Redesigning a minibinder against Leptonema PilZ

The starting design is an 85-residue minibinder modelled against the type IV pilus assembly protein PilZ from Leptonema, or possibly one domain of it. All structures and binding effects described here are inferred by computation, and none has been measured.

Target sequence: MDPSERRRFPRADLVFRVRYRSIRSAIPAPDAGQLSRAEGRDISLGGVSFRRTDEIQAGEVLHMSFYFDELPGEISAVGRIVRIWDEPGEQLVAVRFTVIDPDDCSILATYIRQFELQSEP

Starting binder sequence: MEIEYNGMIYPYEVKEEDGGLVIRVLADVDAKDVTKELRADTLVVMALLAYQLPDEYLEAKLFRVIFPFLGGEAVVRNIPRENLQ

A model of the two together, with the target as the first chain:
Amino acid sequence: MDPSERRRFPRADLVFRVRYRSIRSAIPAPDAGQLSRAEGRDISLGGVSFRRTDEIQAGEVLHMSFYFDELPGEISAVGRIVRIWDEPGEQLVAVRFTVIDPDDCSILATYIRQFELQSEP
Amino acid sequence: MEIEYNGMIYPYEVKEEDGGLVIRVLADVDAKDVTKELRADTLVVMALLAYQLPDEYLEAKLFRVIFPFLGGEAVVRNIPRENLQ
């Protein structure tokens, strides 16, 4: 895969948290009150990566909520896991978005742009 | 046609319109009664509907899902290409 295609949208090195659950998992998941939680790694309008903390697999569909300290609410998206890979002491997950809540998409786009302007000359 | 998610049934129609594919959800919900939880559930329903359609529709046409009770429409992107590694 061409790296430029994988990174179509600008990425931001933001501190954020992810809560998620698998939509197509047949495994008896924790009830709705115990969503999986993970530390985010990077996010764009096309996808997200985060630290794996659960038994999810490539190809699974996730319903995700992202929490940023500077935003008052959550940003919600649904996407499919496209990659899981190992790093020393942890595994990482990459998810490509299929849909982002339309209102949240505008908020995320604005937030990423503002972060990039503050972080780049 | 219909799809069930999180204990709720979403009847829908699929039609070709404006050079694309449009799904209209027919659920009987007043827009003023839409909760955050229902809005979150509709996000999942949009994705699930996209995944259930034949690839020929997704490859050839703009795909839209309309929830009249949300006061607007969302555009669901086509299924990603297989060459992402």

The binder lays its first helix across the target's strands. On that helix, Leu43 rests against target Ser76, Ala77, Val78, Val99 and Asp101, and Val44 meets target Ile23 and His63. Met46 touches target Val99, and Ala47 faces target Val78 and Thr98. Toward one end, Arg39 forms salt bridges with target Asp101 and Asp103. Toward the other, Tyr51 lies against target Val61, Arg80 and Thr98, hydrogen-bonding to the threonine.

Outside the helix, binder Tyr5 contacts target Ile23 and hydrogen-bonds to target Arg21, while binder Pro80 sits against target Arg96. Each round makes one or more swaps in the current lead, which at first is this design.

Round 1. L48P is predicted to destabilize the complex severely. Binder Leu48 has no consistent contact with the target, yet the proline variant cannot be placed reliably. Proline lacks the backbone NH that a helix needs for hydrogen bonding, so it probably distorts the helix that carries most of the interface.

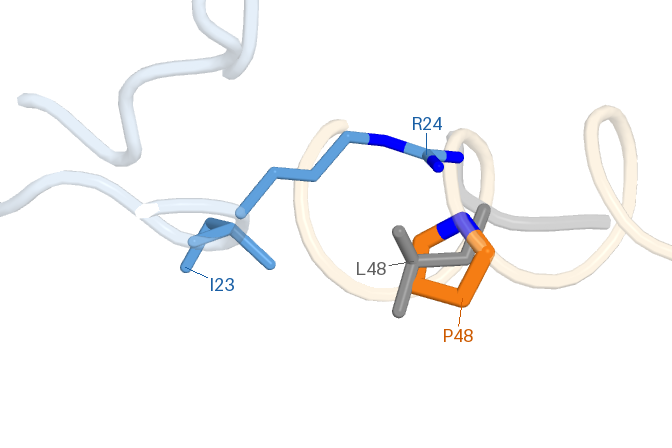
L48P laid onto the earlier design's pose near target Ile23 and Arg24, with the old side chain gray, the new one orange and target residues blue. Each close-up shows one of several predicted models, with close polar atoms joined by dashes; a bond that most other predictions lack is treated as absent in the text.

Round 2. L43T destabilizes the predicted complex. Binder Leu43 spans the patch around target Val78 and Val99, and with threonine there the binding mode becomes uncertain. A shorter, polar side chain that branches next to the backbone probably covers this greasy surface poorly.

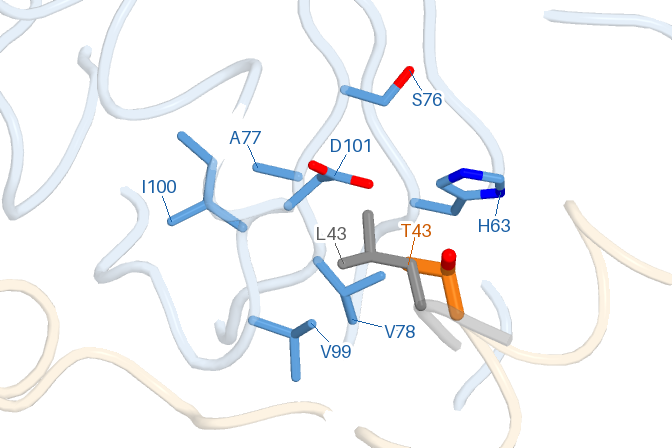
L43T with target His63, Ser76 to Val78, and Val99 to Asp101.

Round 3. For Y51H + R77F + R81K, the prediction is a much less stable complex, with no dependable placement. Beforehand, binder Tyr51 has its ring contacts and its hydrogen bond to target Thr98, binder Arg77 only grazes that threonine, and Arg81 makes no lasting contact. Shortening the tyrosine is a plausible cause, but the swaps cannot be separated.

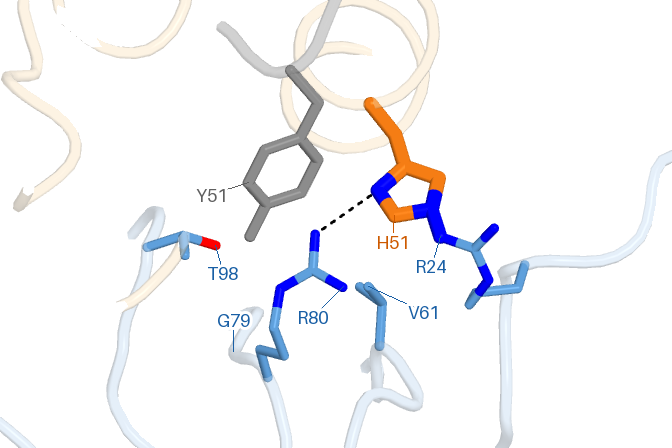
Y51H with target Arg24, Val61, Arg80 and Thr98.

Round 4. R39K + A40Y + L84E is predicted to destabilize the complex, and the variant has no well-defined pose. In the current lead, Arg39 pairs with target Asp101 and Asp103, while Ala40 and Leu84 just brush target His63 and Val82, respectively. Lysine may bridge the aspartates less well than arginine's broad tip, or tyrosine may crowd the surface, but neither is tested alone.

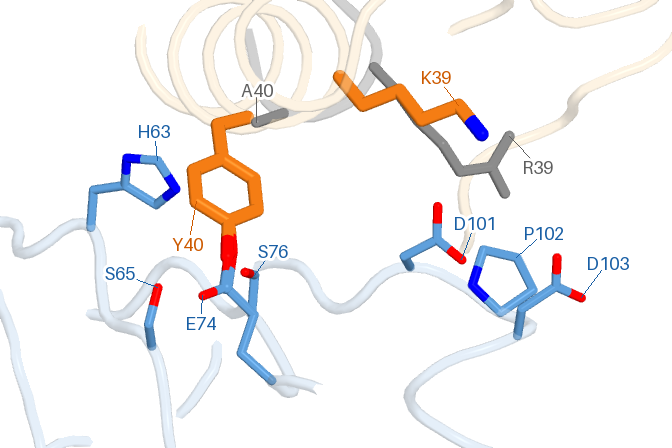
A40Y and R39K with target His63, Glu74, Ser76, Asp101 and Asp103.

Round 5. V44L brings a large predicted destabilization. Binder Val44 fits against target Ile23 and His63, whereas the leucine variant finds no convincing position. Both side chains are hydrophobic, which suggests that this spot has little room for the longer one.

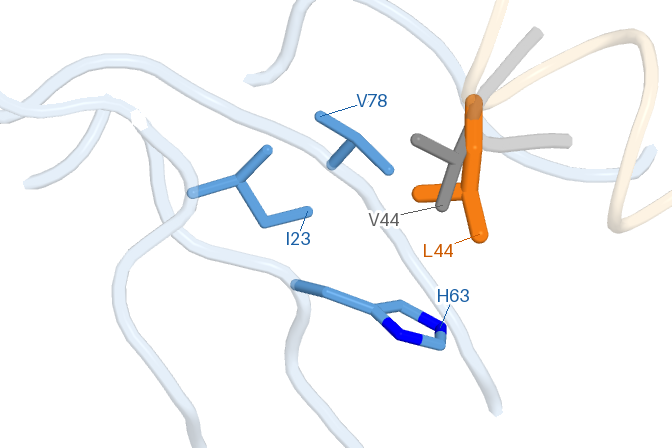
V44L with target Ile23, His63 and Val78.

Round 6. L43I is also expected to destabilize the complex. The contacts of binder Leu43 around target Val78 and Val99 give way to an uncertain pose, although isoleucine matches leucine in size and greasiness. Like threonine, it branches next to the backbone, so shape or suitability for a helix seems to matter here.

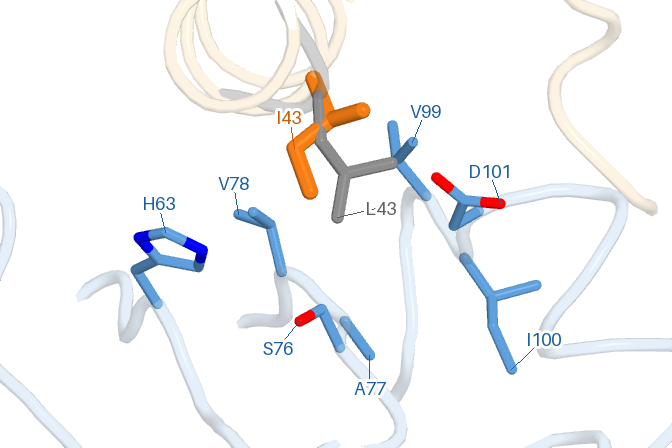
L43I with target His63, Ser76 to Val78, and Val99 to Asp101.

Round 7. A74F leaves predicted stability essentially unchanged. The binder's loop alanine only skims target Pro102, while the phenylalanine rests against it, and binder Val76 gains contact with target Val99. The added contact brings no clear benefit, so the starting design remains the current lead.

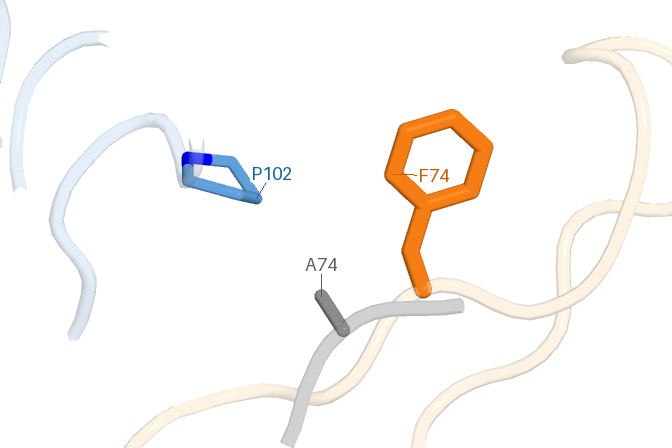
A74F with target Pro102.

Round 8. L38E is predicted to stabilize the complex. Neither leucine nor glutamate at this helix position holds a contact with the target, but the neighbors change. Binder Lys36 reaches target Glu74, Ala40 settles against target His63, and Asp41 forms a salt bridge with target Arg21. The effect appears indirect, perhaps through how the helix sits. This variant becomes the current lead.

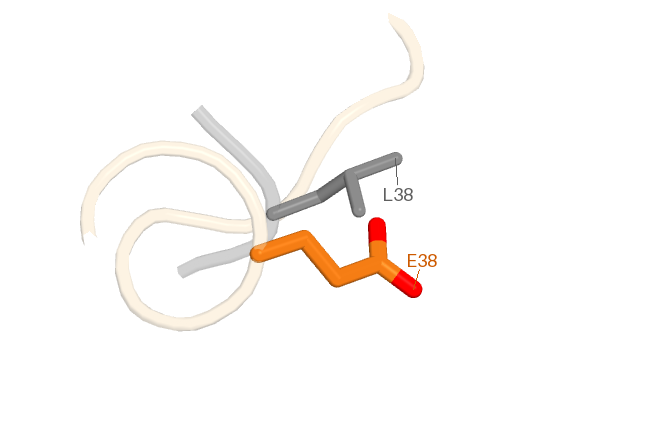
L38E, with no target residue close enough to draw.

Round 9. With A40M, the modelled complex is sharply destabilized. Binder Ala40 lies against target His63, but methionine leaves the pose unresolved. A long, uncharged side chain may be a poor match for the polar surroundings of target His63, Glu74 and Ser76.

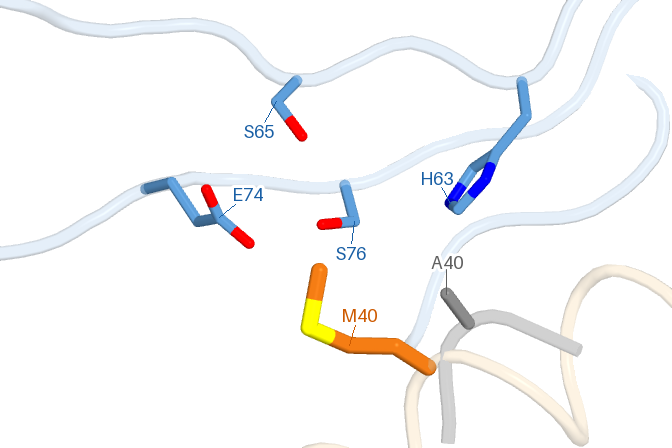
A40M with target His63, Ser65, Glu74 and Ser76.

Round 10. K36R + A40K + R77V stabilizes the predicted complex and becomes the current lead. Binder Lys36 pairs only with target Glu74. Arginine keeps that salt bridge, adds others to target Asp101 and Asp104, and hydrogen-bonds to target Ser76 and the Glu74 backbone. Binder Lys40 retains alanine's contact with target His63 and also pairs with Glu74. Binder Val77 lies against target Val99 and Pro102, where arginine had only grazed Thr98.

The pose shifts, and binder Asp41 loses its salt bridge to target Arg21. Binder Val75 reaches target Pro102, while Asn83 and Gln85 form backbone hydrogen bonds to target Thr98 and Arg96, respectively. Positive charges now face an acidic patch and valine faces a hydrophobic one, though the gain belongs to the swaps as a set.

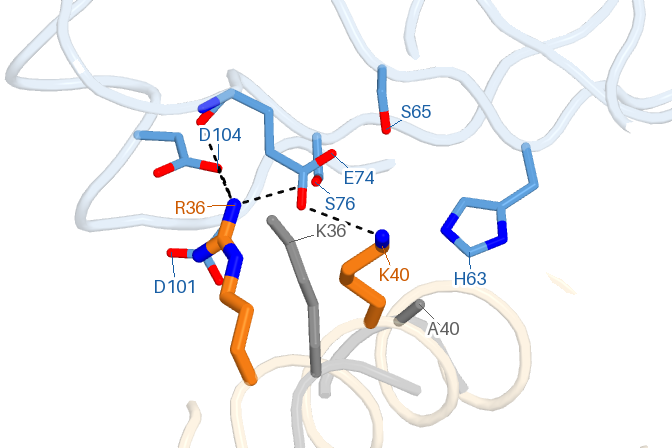
K36R and A40K with target His63, Glu74, Ser76, Asp101 and Asp104.

Round 11. Y51W is computed to destabilize the complex. Tryptophan keeps the contacts with target Val61, Arg80 and Thr98 but loses tyrosine's hydrogen bond to Thr98. Binder Tyr5 also leaves target Ile23. A larger ring apparently cannot make up for the missing hydroxyl.

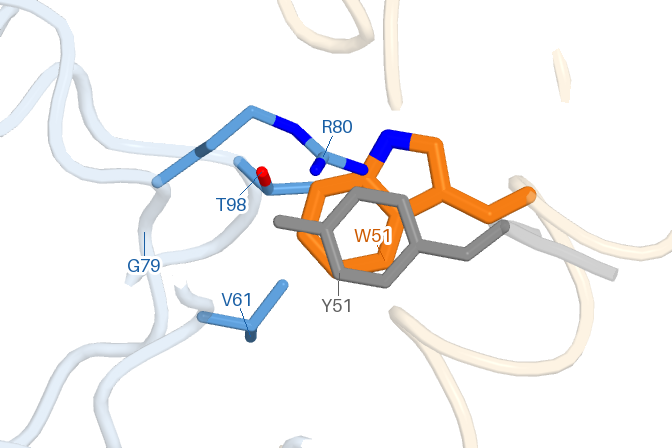
Y51W with target Val61, Arg80 and Thr98.

Round 12. A27S yields a predicted stabilization and is carried into the current lead. This binder loop position stays clear of the target with either residue. Elsewhere, binder Tyr5, Arg39 and Ala47 lose close packing with target Ile23, Asp101 and Thr98, respectively. These changes do not explain the improvement.

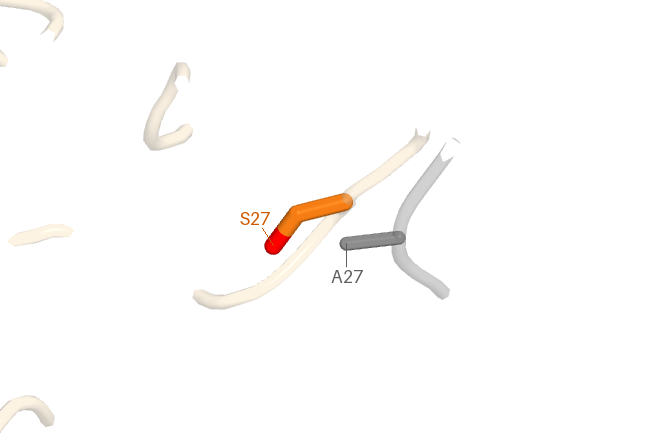
A27S, with no target residue close enough to draw.

Round 13. V34L is predicted to destabilize the complex greatly. Neither residue at this binder loop position engages the target, and the variant even gains contacts, between binder Arg39 and target Asp101 and between binder Met46 and target Val99. The cause may lie in the binder's own packing just before the helix.

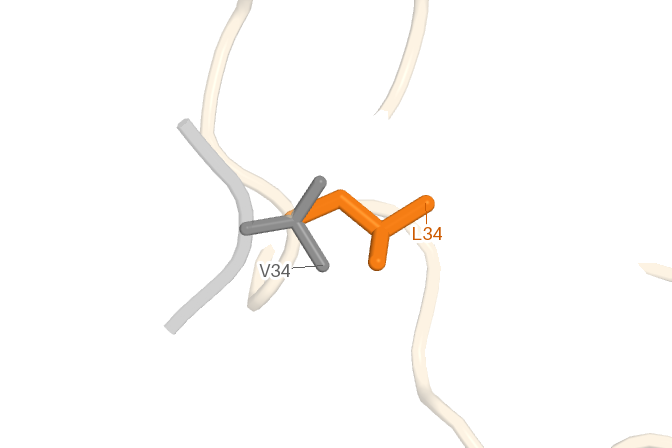
V34L, with no target residue close enough to draw.

Round 14. A31P destabilizes the modelled complex. The position remains off the interface, while binder Val77 and Ile79 pick up contacts with target Pro102 and Thr98, respectively. Those additions do not account for the result, though proline may restrict the loop unfavorably.

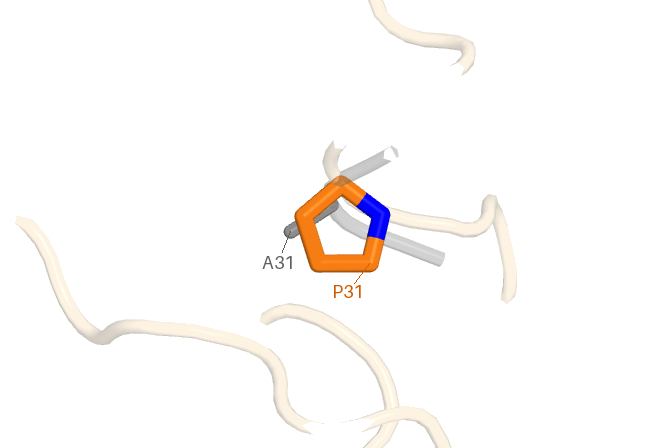
A31P, with no target residue close enough to draw.

Round 15. E4N makes little difference to predicted stability. Glu4, on the binder's first strand, has no regular target partner, and asparagine makes only glancing contact with target Ala26. The charge here seems unimportant, and the current lead keeps its glutamate.

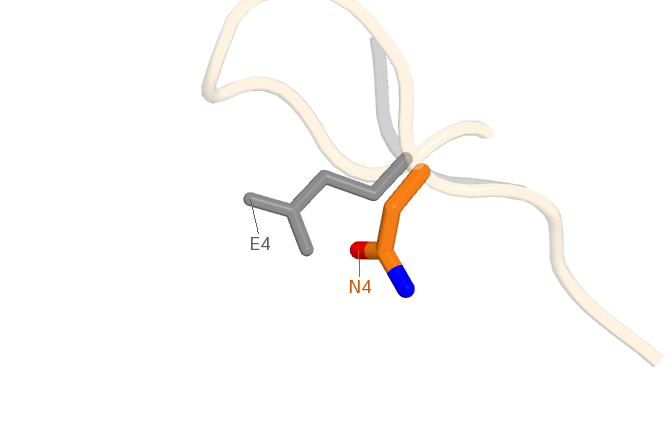
E4N, with no target residue close enough to draw.

Round 16. K40L is expected to destabilize the complex. Leucine still touches target His63 but gives up lysine's packing and salt bridge with target Glu74. Binder Arg36 also loses its bonds to the Glu74 backbone and to target Asp104.

Binder Asn83 gains hydrogen bonds at target Phe97 and Thr98, and binder Glu37 no longer sits near the like-charged Glu74, but these changes do not compensate. Together with the methionine result, this suggests that a long side chain at position 40 needs a positive tip.

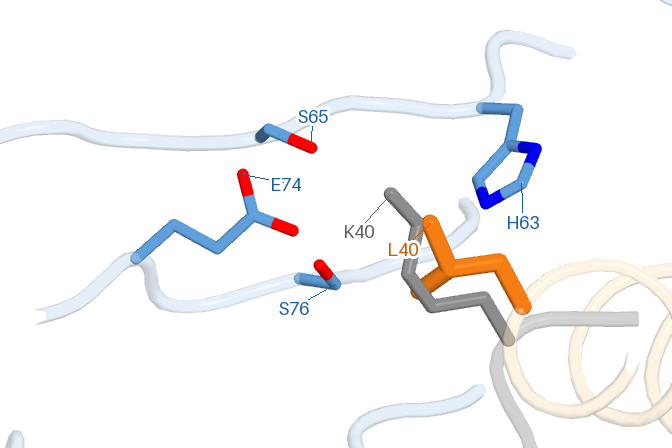
K40L with target His63, Ser65, Glu74 and Ser76.

Round 17. K40H + L43W + N83A causes a steep predicted destabilization. Binder His40 touches target Glu74 and Ser76 but lacks lysine's salt bridge and His63 contact. Binder Trp43 keeps target Val99 and Asp101 but loses Ser76. Binder Ala83 makes a backbone hydrogen bond to target Thr98, where asparagine had skimmed Arg96.

Binder Arg36 also loses its bond to target Ser76, Val75 leaves target Pro102, and Glu37 moves away from target Glu74. The result fits the earlier sensitivity at positions 40 and 43 without isolating either.

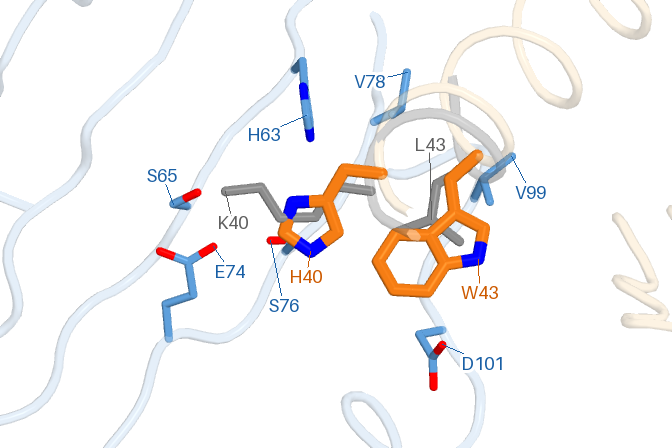
L43W and K40H with target His63, Glu74, Ser76, Val99 and Asp101.

Round 18. N83Y is predicted to destabilize the complex heavily. Binder Asn83 lightly touches target Arg96, whereas tyrosine reaches target Phe9 and the pose shifts. Binder Met46 and Ala47 gain contact with target Val99 and Thr98, respectively. The bulky ring may draw the binder into a less favorable seating overall.

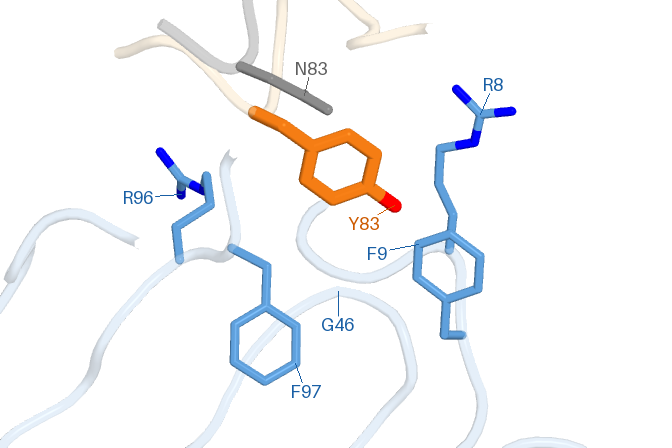
N83Y with target Arg8, Phe9, Arg96 and Phe97.

Round 19. P54A stabilizes the predicted complex and becomes the current lead. Neither residue contacts the target directly, but binder Leu43 gains packing with target Ala77, Val78 and Ile100, while Arg36 loses its hydrogen bond to target Ser76. Replacing a helical proline with alanine may let the helix settle more closely onto the strands.

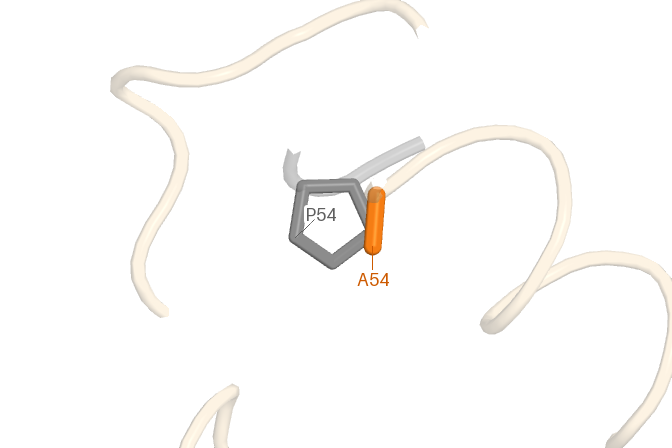
P54A, with no target residue close enough to draw.

The best design overall is the round 19 variant, which carries A27S + K36R + L38E + A40K + P54A + R77V. Its interface is modelled with confidence, and it is predicted to form a far more stable complex than the starting design.

Final binder sequence: MEIEYNGMIYPYEVKEEDGGLVIRVLSDVDAKDVTREERKDTLVVMALLAYQLADEYLEAKLFRVIFPFLGGEAVVVNIPRENLQ

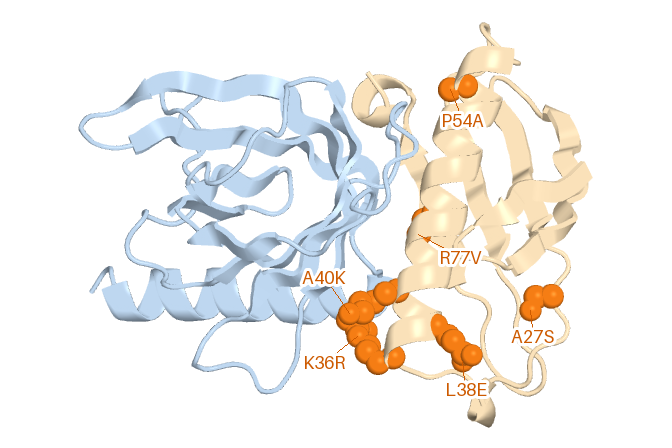
The whole final complex, with the target pale blue, the binder pale orange and side chains that differ from the start as orange spheres.

For this target, the predictions favor a helix with a closely fitted hydrophobic center. That means leucine at binder position 43 over target Val78, Val99 and Ile100, and compact valine at 44 against target Ile23 and His63. At one end they favor positive side chains, with binder Arg36, Arg39 and Lys40 facing target Glu74, Asp101, Asp103 and Asp104. At the other they favor tyrosine at 51, whose hydroxyl can bond to target Thr98.

The final model extends this interface with a salt bridge from binder Asp55 to target Arg24. Binder Val75, Val77 and Ile79 cover the stretch around target Thr98, Val99 and Pro102, and the binder's tail makes backbone hydrogen bonds to target Arg96 and Thr98. Away from the interface, the predictions favor Ser27, Glu38 and Ala54, apparently for indirect reasons.

They disfavor proline at binder positions 31, 48 and 54, long uncharged side chains at 40, branching next to the backbone at 43, and the bulkier residues tried at 34, 44, 51 and 83. Extra contacts alone do not reliably raise predicted stability, so matching shape and charge is the better guide.